The binder, an antibody Fv, covers an acidic surface of an ASCH domain-containing protein from Vibrio, where two helical stretches and neighboring loops and strands mix carboxylates with hydrophobic side chains. All structures and outcomes here are model predictions, and experiments might show otherwise.

Target sequence: MDYFYLDGVERKVCDIKRRRFCNNKNDSNECANLVRVGRKKATSSLLDAYVLEGEAIPREGELTIVEDWDGNKVCVVKVVDVQILSLSEVSVQHAIMEGEGDCTLAFWRKAHDSAFRSDCEEYDIEYNEERLIVFEVFEVVHDFISNRN

Starting design: VH: EVQLQESGPSLVKPSQTLSLTCSVTGDSKRIKGVSWIRKFPGNKLEYMGYISKSGNPFYHPSLKSRISITRDTSKNQHYLQLSSVTTEDTATYYCANGMREYWGEGTLVTVSA VL: DIVLTQSPATLSVTPGDSVSLSCRASQSIGGLSHWYQQKSHESPRLLIKYIRQLVSGIPSRFSGSGSGTDFTLSINSVETEDFGMYFCQQLHGRVRTFGGGTKLEIK

Here is the predicted structure of the unmutated complex.
């Protein structure tokens, strides 16, 4: 039913996968808005999670609809870069691009240490600083809030 | 310690369904997803498919019409079914964890009239 | 399908030689390349994860390198226990494939 335009090409909303950030309403809605306004330009995921769940890592050019907690469309993002790096290689620049909290590396490490440690326990793999993450960089290509049709 | 063991028939007739079981013993909570791999005569490996930690099966496209991978978490068993077999399905069949750090010993299955 | 081409098909060496085994992918697979060893009458053994991460318990004479579509397994000073088959694997997405293998044999 719903459509949007990207570079003059009509795209069906139903053909594009959806994603939601975070695991609670307040954080999910905040992250979705940070993406929509261009502050959150990246996200980090455990590489082993992609492998163990059989999911392809993001590819440059891939489109995704960002949802709020209730499943409403917020924006469409396009992957512009994908990096695979260890937790020890994460820098303040990565934290700034992820755009969460005060954008410090300390905040980034605190938030992700808890989440990735929990994931490693779930997957029964060792958590350490050599664990690889997928650092996905994206840009907003459509804003459903500002482009209400 | 985690161990995987394949079991099932060693001889199957053409057109029948090959059914194999992968039994997980030891600290089985560490094995949530299982891959099935086979080695043909001539030392060629084929990744047949797997069942993820979440219980979702994924299959090699060439096998999609004939393959089923399932599990019973209460029994710590994973199952492979391959229907309509031919002599080209003769191979050693392995199960392995999702990270493929732990492999079963493999079981040779011959498809012959 | 992503095709992995391994070369050479057979590599004959004398113990003590250093060797490199090649794996080329038909399209970029990112860092999602693994290497396996299989000796006669044994199950495959994971050697290297994600291009270059050596698995615990694997001798340090094994190493991996590469990026994009070109990946290499190196063995520094081959030992007699290293003879056998070597396979690369791609794990990009839901269709996972192995290369055709390289046989490492005594000269």
């Amino acid at each position: 039913m719903d459509y949007f335009y990207l570079d003059g090409v009509e795209r069906k909303v139903c053909d594009i996968k959806r994603r939601r950030f975070c695991n609670n309403k307040n954080d999910s809605n905040e992250c979705a808005n940070l993406v929509r306004v261009g502050r959150k330009k990246a996200t980090s995921s455990l590489l082993d999670a992609y492998v163990l769940e059989g999911e392809a890592i993001p590819r440059e050019g891939e489109l995704t609809i960002v949802e709020d907690w209730d499943g409403n469309k917020v924006c469409v993002v396009k992957v512009v870069d994908v990096q695979i790096l260890s937790l020890s290689e994460v820098s303040v620049q990565h934290a700034i691009m992820e755009g969460e909290g005060d954008c410090t590396l300390a905040f980034w490490r605190k938030a992700h240490d808890s989440a990735f440690r929990s994931d490693c326990e779930e997957y029964d793999i060792e958590y350490n600083e050599e664990r690889l993450i997928v650092f996905e960089v994206f840009e907003v290509v459509h804003d459903f809030i500002s482009n209400r049709n | 310690e985690v161990q995987l063991q394949e079991s099932g028939p060693s001889l199957v007739k053409p057109s029948q369904t090959l059914s194999l079981t992968c039994s997980v013993t030891g600290d089985s909570k560490r094995i949530k997803g299982v891959s099935w791999i086979r080695k043909f005569p001539g030392n060629k490996l084929e990744y047949m498919g797997y069942i993820s930690k979440s219980g979702n099966p994924f299959y090699h496209p060439s096998l999609k019409s004939r393959i089923s991978i399932t599990r019973d978490t209460s029994k710590n068993q994973h199952y492979l079914q391959l229907s309509s077999v031919t002599t080209e399905d003769t191979a050693t069949y392995y199960c392995a964890n999702g990270m493929r750090e732990y492999w079963g010993e493999g079981t040779l299955v011959t498809v012959s009239a | 399908d992503i095709v992995l081409t391994q070369s050479p098909a057979t590599l004959s060496v004398t113990p003590g030689d250093s060797v490199s085994l090649s794996c080329r992918a038909s399209q970029s697979i990112g860092g999602l390349s693994h290497w396996y060893q299989q000796k006669s009458h044994e199950s495959p053994r994971l050697l290297i994860k994600y291009i270059r991460q050596l698995v615990s318990g694997i001798p340090s004479r094994f190493s991996g390198s590469g990026s994009g579509t070109d990946f290499t397994l190196s063995i520094n000073s081959v030992e007699t226990e290293d003879f056998g088959m070597y396979f690369c694997q791609q794990l990009h997405g839901r269709v996972r494939t192995f290369g055709g293998g390289t046989k490492l044999e005594i000269k």

Numbering runs sequentially along each chain. Residues marked heavy-chain or light-chain are the binder's, and all others are the target's. Each step mutates the incumbent, the best design so far, which is initially the starting design.

What does heavy-chain Y50F + heavy-chain S54R + light-chain R96E do? The calculation disfavors it. In the incumbent, heavy-chain Y50 rests against E53 and G54, heavy-chain S54 hydrogen-bonds to E53, and light-chain R96 hydrogen-bonds to the V51 backbone. The variant cannot be placed reliably, though a new glutamate plausibly suits this acidic surface poorly.

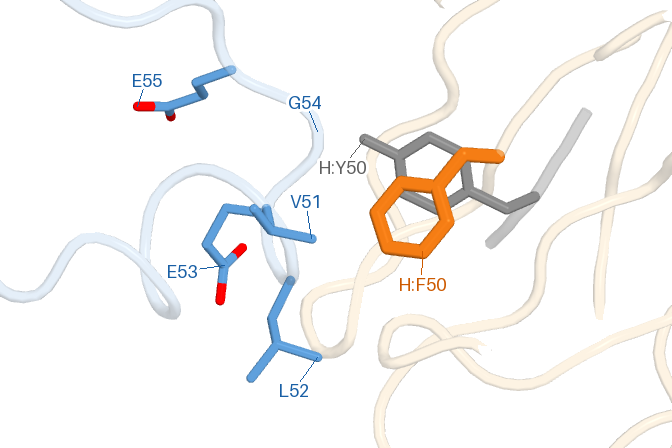
Heavy-chain Y50F near E53 and G54, with the old side chain gray, the new one orange and target residues blue. The close-ups each come from a single predicted structure, whose polar contacts are dashed; the discussion ignores those that don't recur across predictions.

How does heavy-chain S54Y + light-chain L32R + light-chain R94H fare? It is strongly disfavored. The mutations replace the serine bonded to E53, a leucine lying against L47 and I57, and an arginine paired with E55. No dependable pose emerges, but putting a charge between two hydrophobic residues is a likely cost.

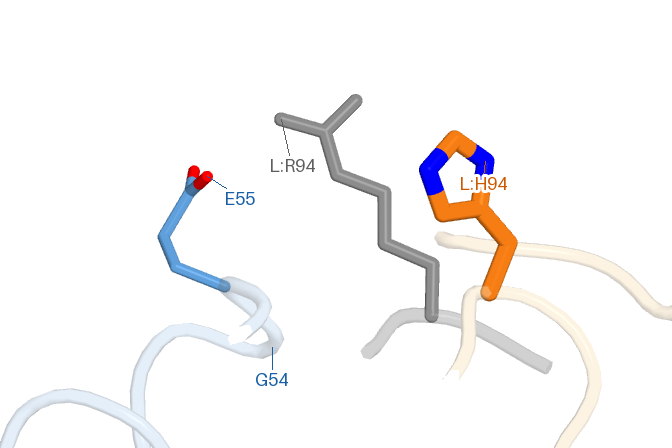
Light-chain R94H near G54 and E55, overlaid on the incumbent's pose.

What follows from light-chain Y50E + light-chain R96Q? The calculation strongly disfavors the pair. Light-chain Y50, in CDR-L2, contacts L47, V51 and L132 while hydrogen-bonding to D48. Glutamate would offer less hydrophobic surface and could repel D48. The placement is uncertain, however, and the arginine bonded to V51 is replaced too.

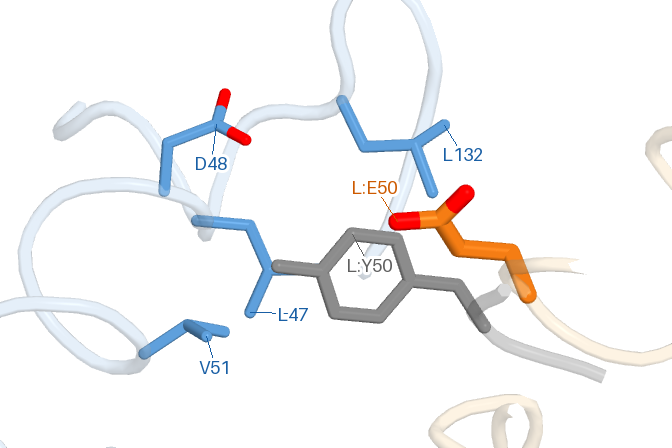
Light-chain Y50E among L47, D48, V51 and L132.

Where does light-chain G31R + light-chain L32Q + light-chain R94F lead? To a heavily disfavored design with no trustworthy pose. The glycine has no lasting target contact to lose, but a polar residue again replaces the leucine beside L47 and I57. That may matter, although the arginine paired with E55 also goes again.

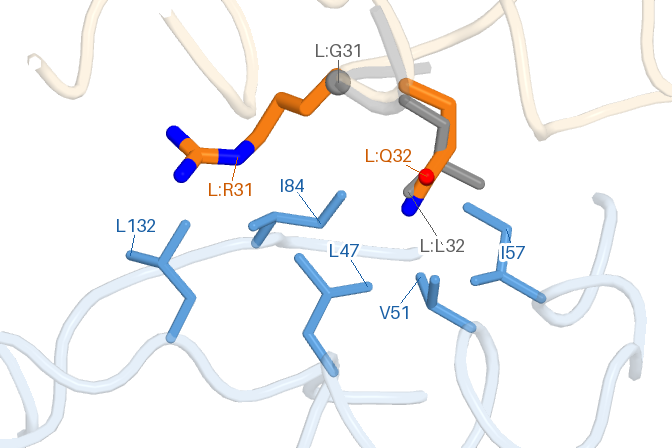
Light-chain L32Q + light-chain G31R near L47, I57 and I84, overlaid on the incumbent's pose.

What about heavy-chain S52D + heavy-chain K53N + light-chain R96W? This set is disfavored by a wide margin. In CDR-H2, the serine sits against E53, and the lysine forms a salt bridge with E53 while touching E122 and Y123. The new arrangement is unresolved, but adding an acid and removing a base here probably invites repulsion. Tryptophan also brings considerable bulk near V51.

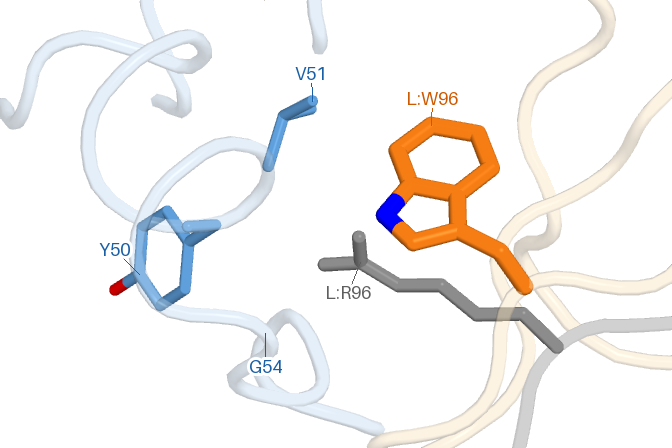
Light-chain R96W near the target's Y50, V51 and G54.

How does light-chain G30N + light-chain H92N compare? The calculation favors it, and it becomes the incumbent. Light-chain N30, in CDR-L1, reaches I57, where glycine made no stable contact. Light-chain N92 gives up histidine's hydrogen bond to R59 and only grazes A56 and I57, while heavy-chain S52 gains a hydrogen bond to E53. The new contacts may outweigh the loss, but neither mutation can be credited alone.

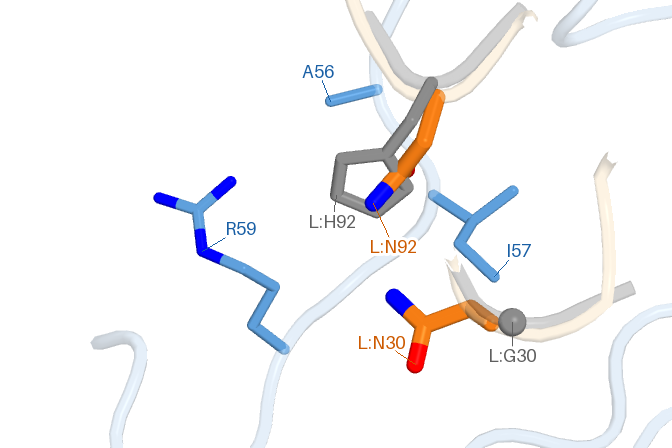
Light-chain H92N + light-chain G30N beside A56, I57 and R59.

What happens with heavy-chain S52E + light-chain L91A? It is sharply disfavored, and its position on the target is uncertain. Glutamate replaces a hydrogen-bonding partner of E53 with a like charge, echoing the earlier aspartate. That seems a likelier cause than trimming a leucine that only brushes V51.

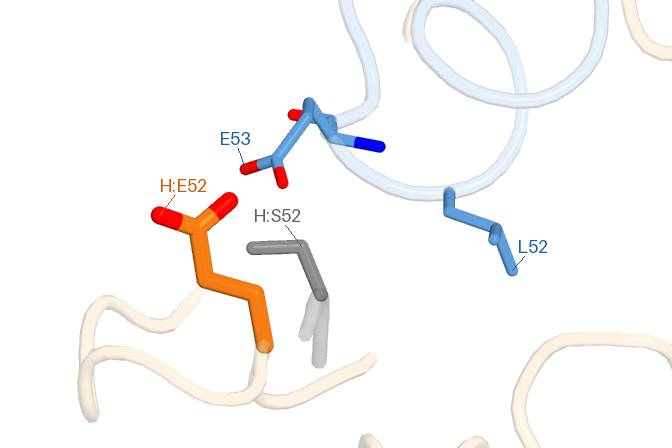
Heavy-chain S52E beside L52 and E53.

What is the effect of heavy-chain K29R + heavy-chain F58Y + light-chain Y50R? The calculation strongly disfavors it and finds no reliable placement. The heavy-chain mutations are conservative, at residues that skim D124 and lie against G54. Suspicion therefore falls on losing the tyrosine: arginine could pair with D48, but would probably cover L47, V51 and L132 less well.

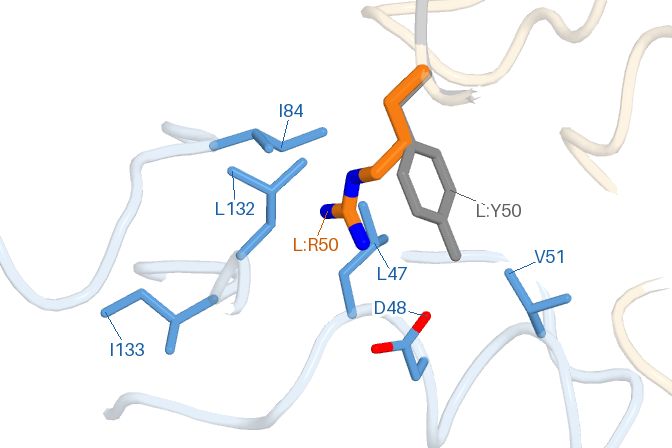
Light-chain Y50R near L47, D48, V51 and L132, overlaid on the incumbent's pose.

What comes of heavy-chain R30L + light-chain N92S + light-chain G93V? The calculation is essentially indifferent, so the incumbent stays. Heavy-chain L30 loses arginine's faint contact with D124, light-chain S92 forms a backbone-to-backbone hydrogen bond with I57, and light-chain V93 meets R59. Heavy-chain K53 trades its contact against E122 for a hydrogen bond to that residue's backbone. These and other small shifts appear to cancel.

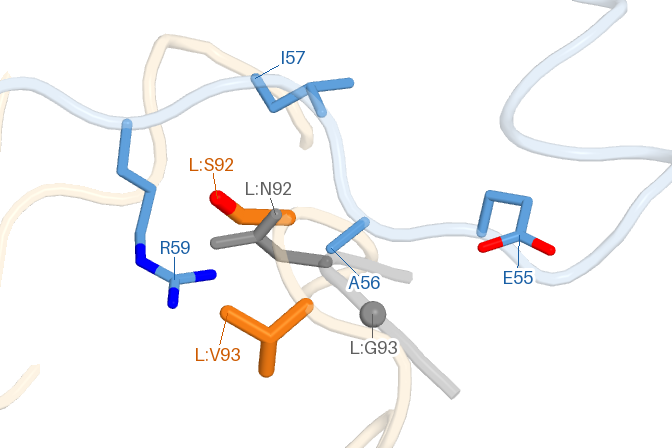
Light-chain N92S + light-chain G93V near A56, I57 and R59.

How does heavy-chain K53H + heavy-chain M99L + light-chain R94P turn out? It is strongly favored by the calculation, and all three mutations are carried forward. The lysine's salt bridge, by now with E122, becomes a histidine hydrogen bond. Heavy-chain H53 also lies against L52 and Y123 and bonds backbone to backbone with L52. In CDR-H3, heavy-chain L99 contacts L52 and I125, where methionine touched D48 and L52. Light-chain P94 merely grazes G54, so the E55 salt bridge proves dispensable. A closer fit around L52 may explain the gain.

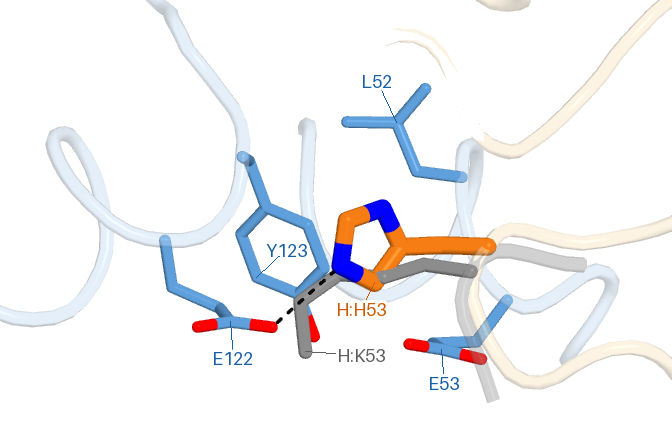
Heavy-chain K53H among L52, E53, E122 and Y123.

What does heavy-chain F58S + heavy-chain L99W + light-chain L32P yield? A design the calculation disfavors. Tryptophan adds contacts with D48, V51 and Y123 and a hydrogen bond to the Y123 backbone, yet heavy-chain H53 loses its backbone bond to L52 and its contact with Y123. The large ring may be crowding it out. Serine also gives up the G54 contact, while proline still touches L47 and I57.

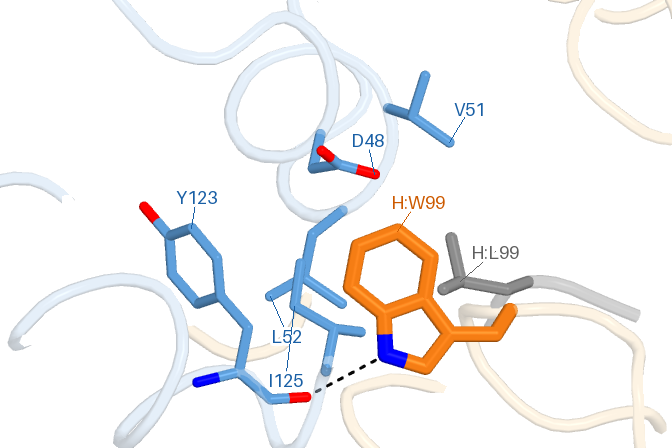
Heavy-chain L99W among D48, V51, L52, Y123 and I125.

How about heavy-chain H53F + light-chain G93N + light-chain R96T? This combination is disfavored. Phenylalanine keeps the backbone bond to L52 and the contacts with L52 and Y123, but its ring cannot hydrogen-bond to E122. Neither new light-chain residue holds a target contact, so the bond to the V51 backbone goes too. Either loss could contribute.

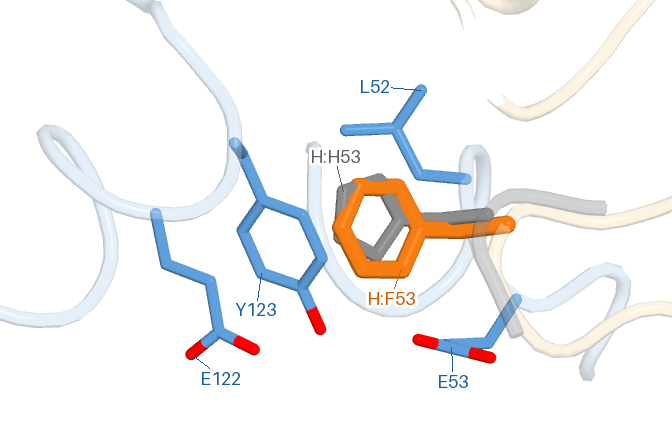
Heavy-chain H53F beside L52, E122 and Y123.

What results from heavy-chain E101T + light-chain G31L + light-chain R96H? The calculation favors this set, making it the incumbent. Light-chain L31 supplies a hydrophobic contact with I84, which light-chain N30 now touches too. Light-chain H96 only brushes V51, so arginine's hydrogen bond there is not essential, and heavy-chain Y50 shifts from G54 to bond with the L52 backbone. Heavy-chain position 101 has no lasting contact either way, though removing an acid may help near this acidic target.

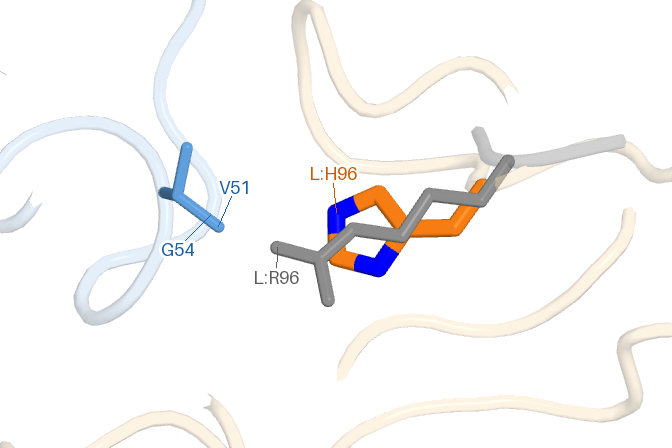
Light-chain R96H near V51 and G54.

What does heavy-chain S54D + heavy-chain L99F bring? It is disfavored by the calculation. Aspartate replaces serine's hydrogen bonds to E53 with a nearby like charge. Phenylalanine reaches D48 and Y123 as well as L52 and I125, but heavy-chain H53 loses its bonds to L52 and E122, and heavy-chain K32 loses a salt bridge with E122. Repulsion and crowding are both plausible causes.

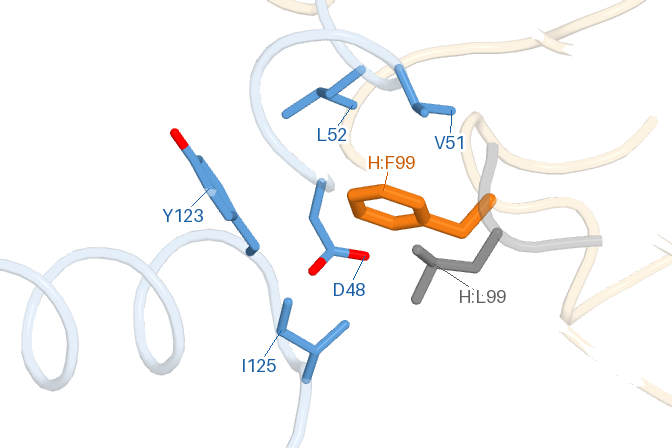
Heavy-chain L99F among D48, L52, Y123 and I125.

The best design overall carries heavy-chain K53H + M99L + E101T and light-chain G30N + G31L + H92N + R94P + R96H. The calculation strongly favors it over the start and models its interface with confidence.

Final design: VH: EVQLQESGPSLVKPSQTLSLTCSVTGDSKRIKGVSWIRKFPGNKLEYMGYISHSGNPFYHPSLKSRISITRDTSKNQHYLQLSSVTTEDTATYYCANGLRTYWGEGTLVTVSA VL: DIVLTQSPATLSVTPGDSVSLSCRASQSINLLSHWYQQKSHESPRLLIKYIRQLVSGIPSRFSGSGSGTDFTLSINSVETEDFGMYFCQQLNGPVHTFGGGTKLEIK

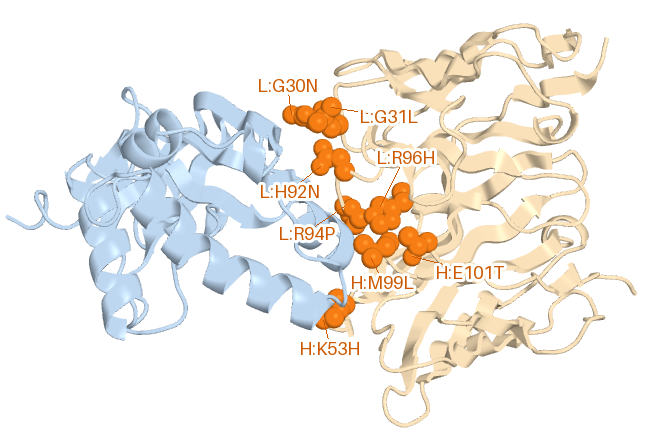
The final complex, with the target pale blue, the binder pale orange and side chains that differ from the start as orange spheres.

What, then, does this target want? Because mutations always came in groups, individual preferences are inferences. Around L47, V51, I57, I84 and L132, the predictions favor hydrophobic cover: leucines at light-chain 31 and 32, and tyrosine at light-chain 50, which also bonds to D48. Against L52 and I125 they favor leucine at heavy-chain 99. Along E53 and E122 they favor hydrogen-bond donors, with serines at heavy-chain 52 and 54 and histidine at heavy-chain 53, supported by heavy-chain K32 at E122 and heavy-chain Y50 at the L52 backbone.

The predictions disfavor designs with acids beside E53, charged replacements for light-chain Y50, polar residues at light-chain 32, or large aromatics at heavy-chain 99, whose extra contacts come with lost hydrogen bonds nearby. The starting bonds to E55, R59 and the V51 backbone can be given up when the fit improves elsewhere.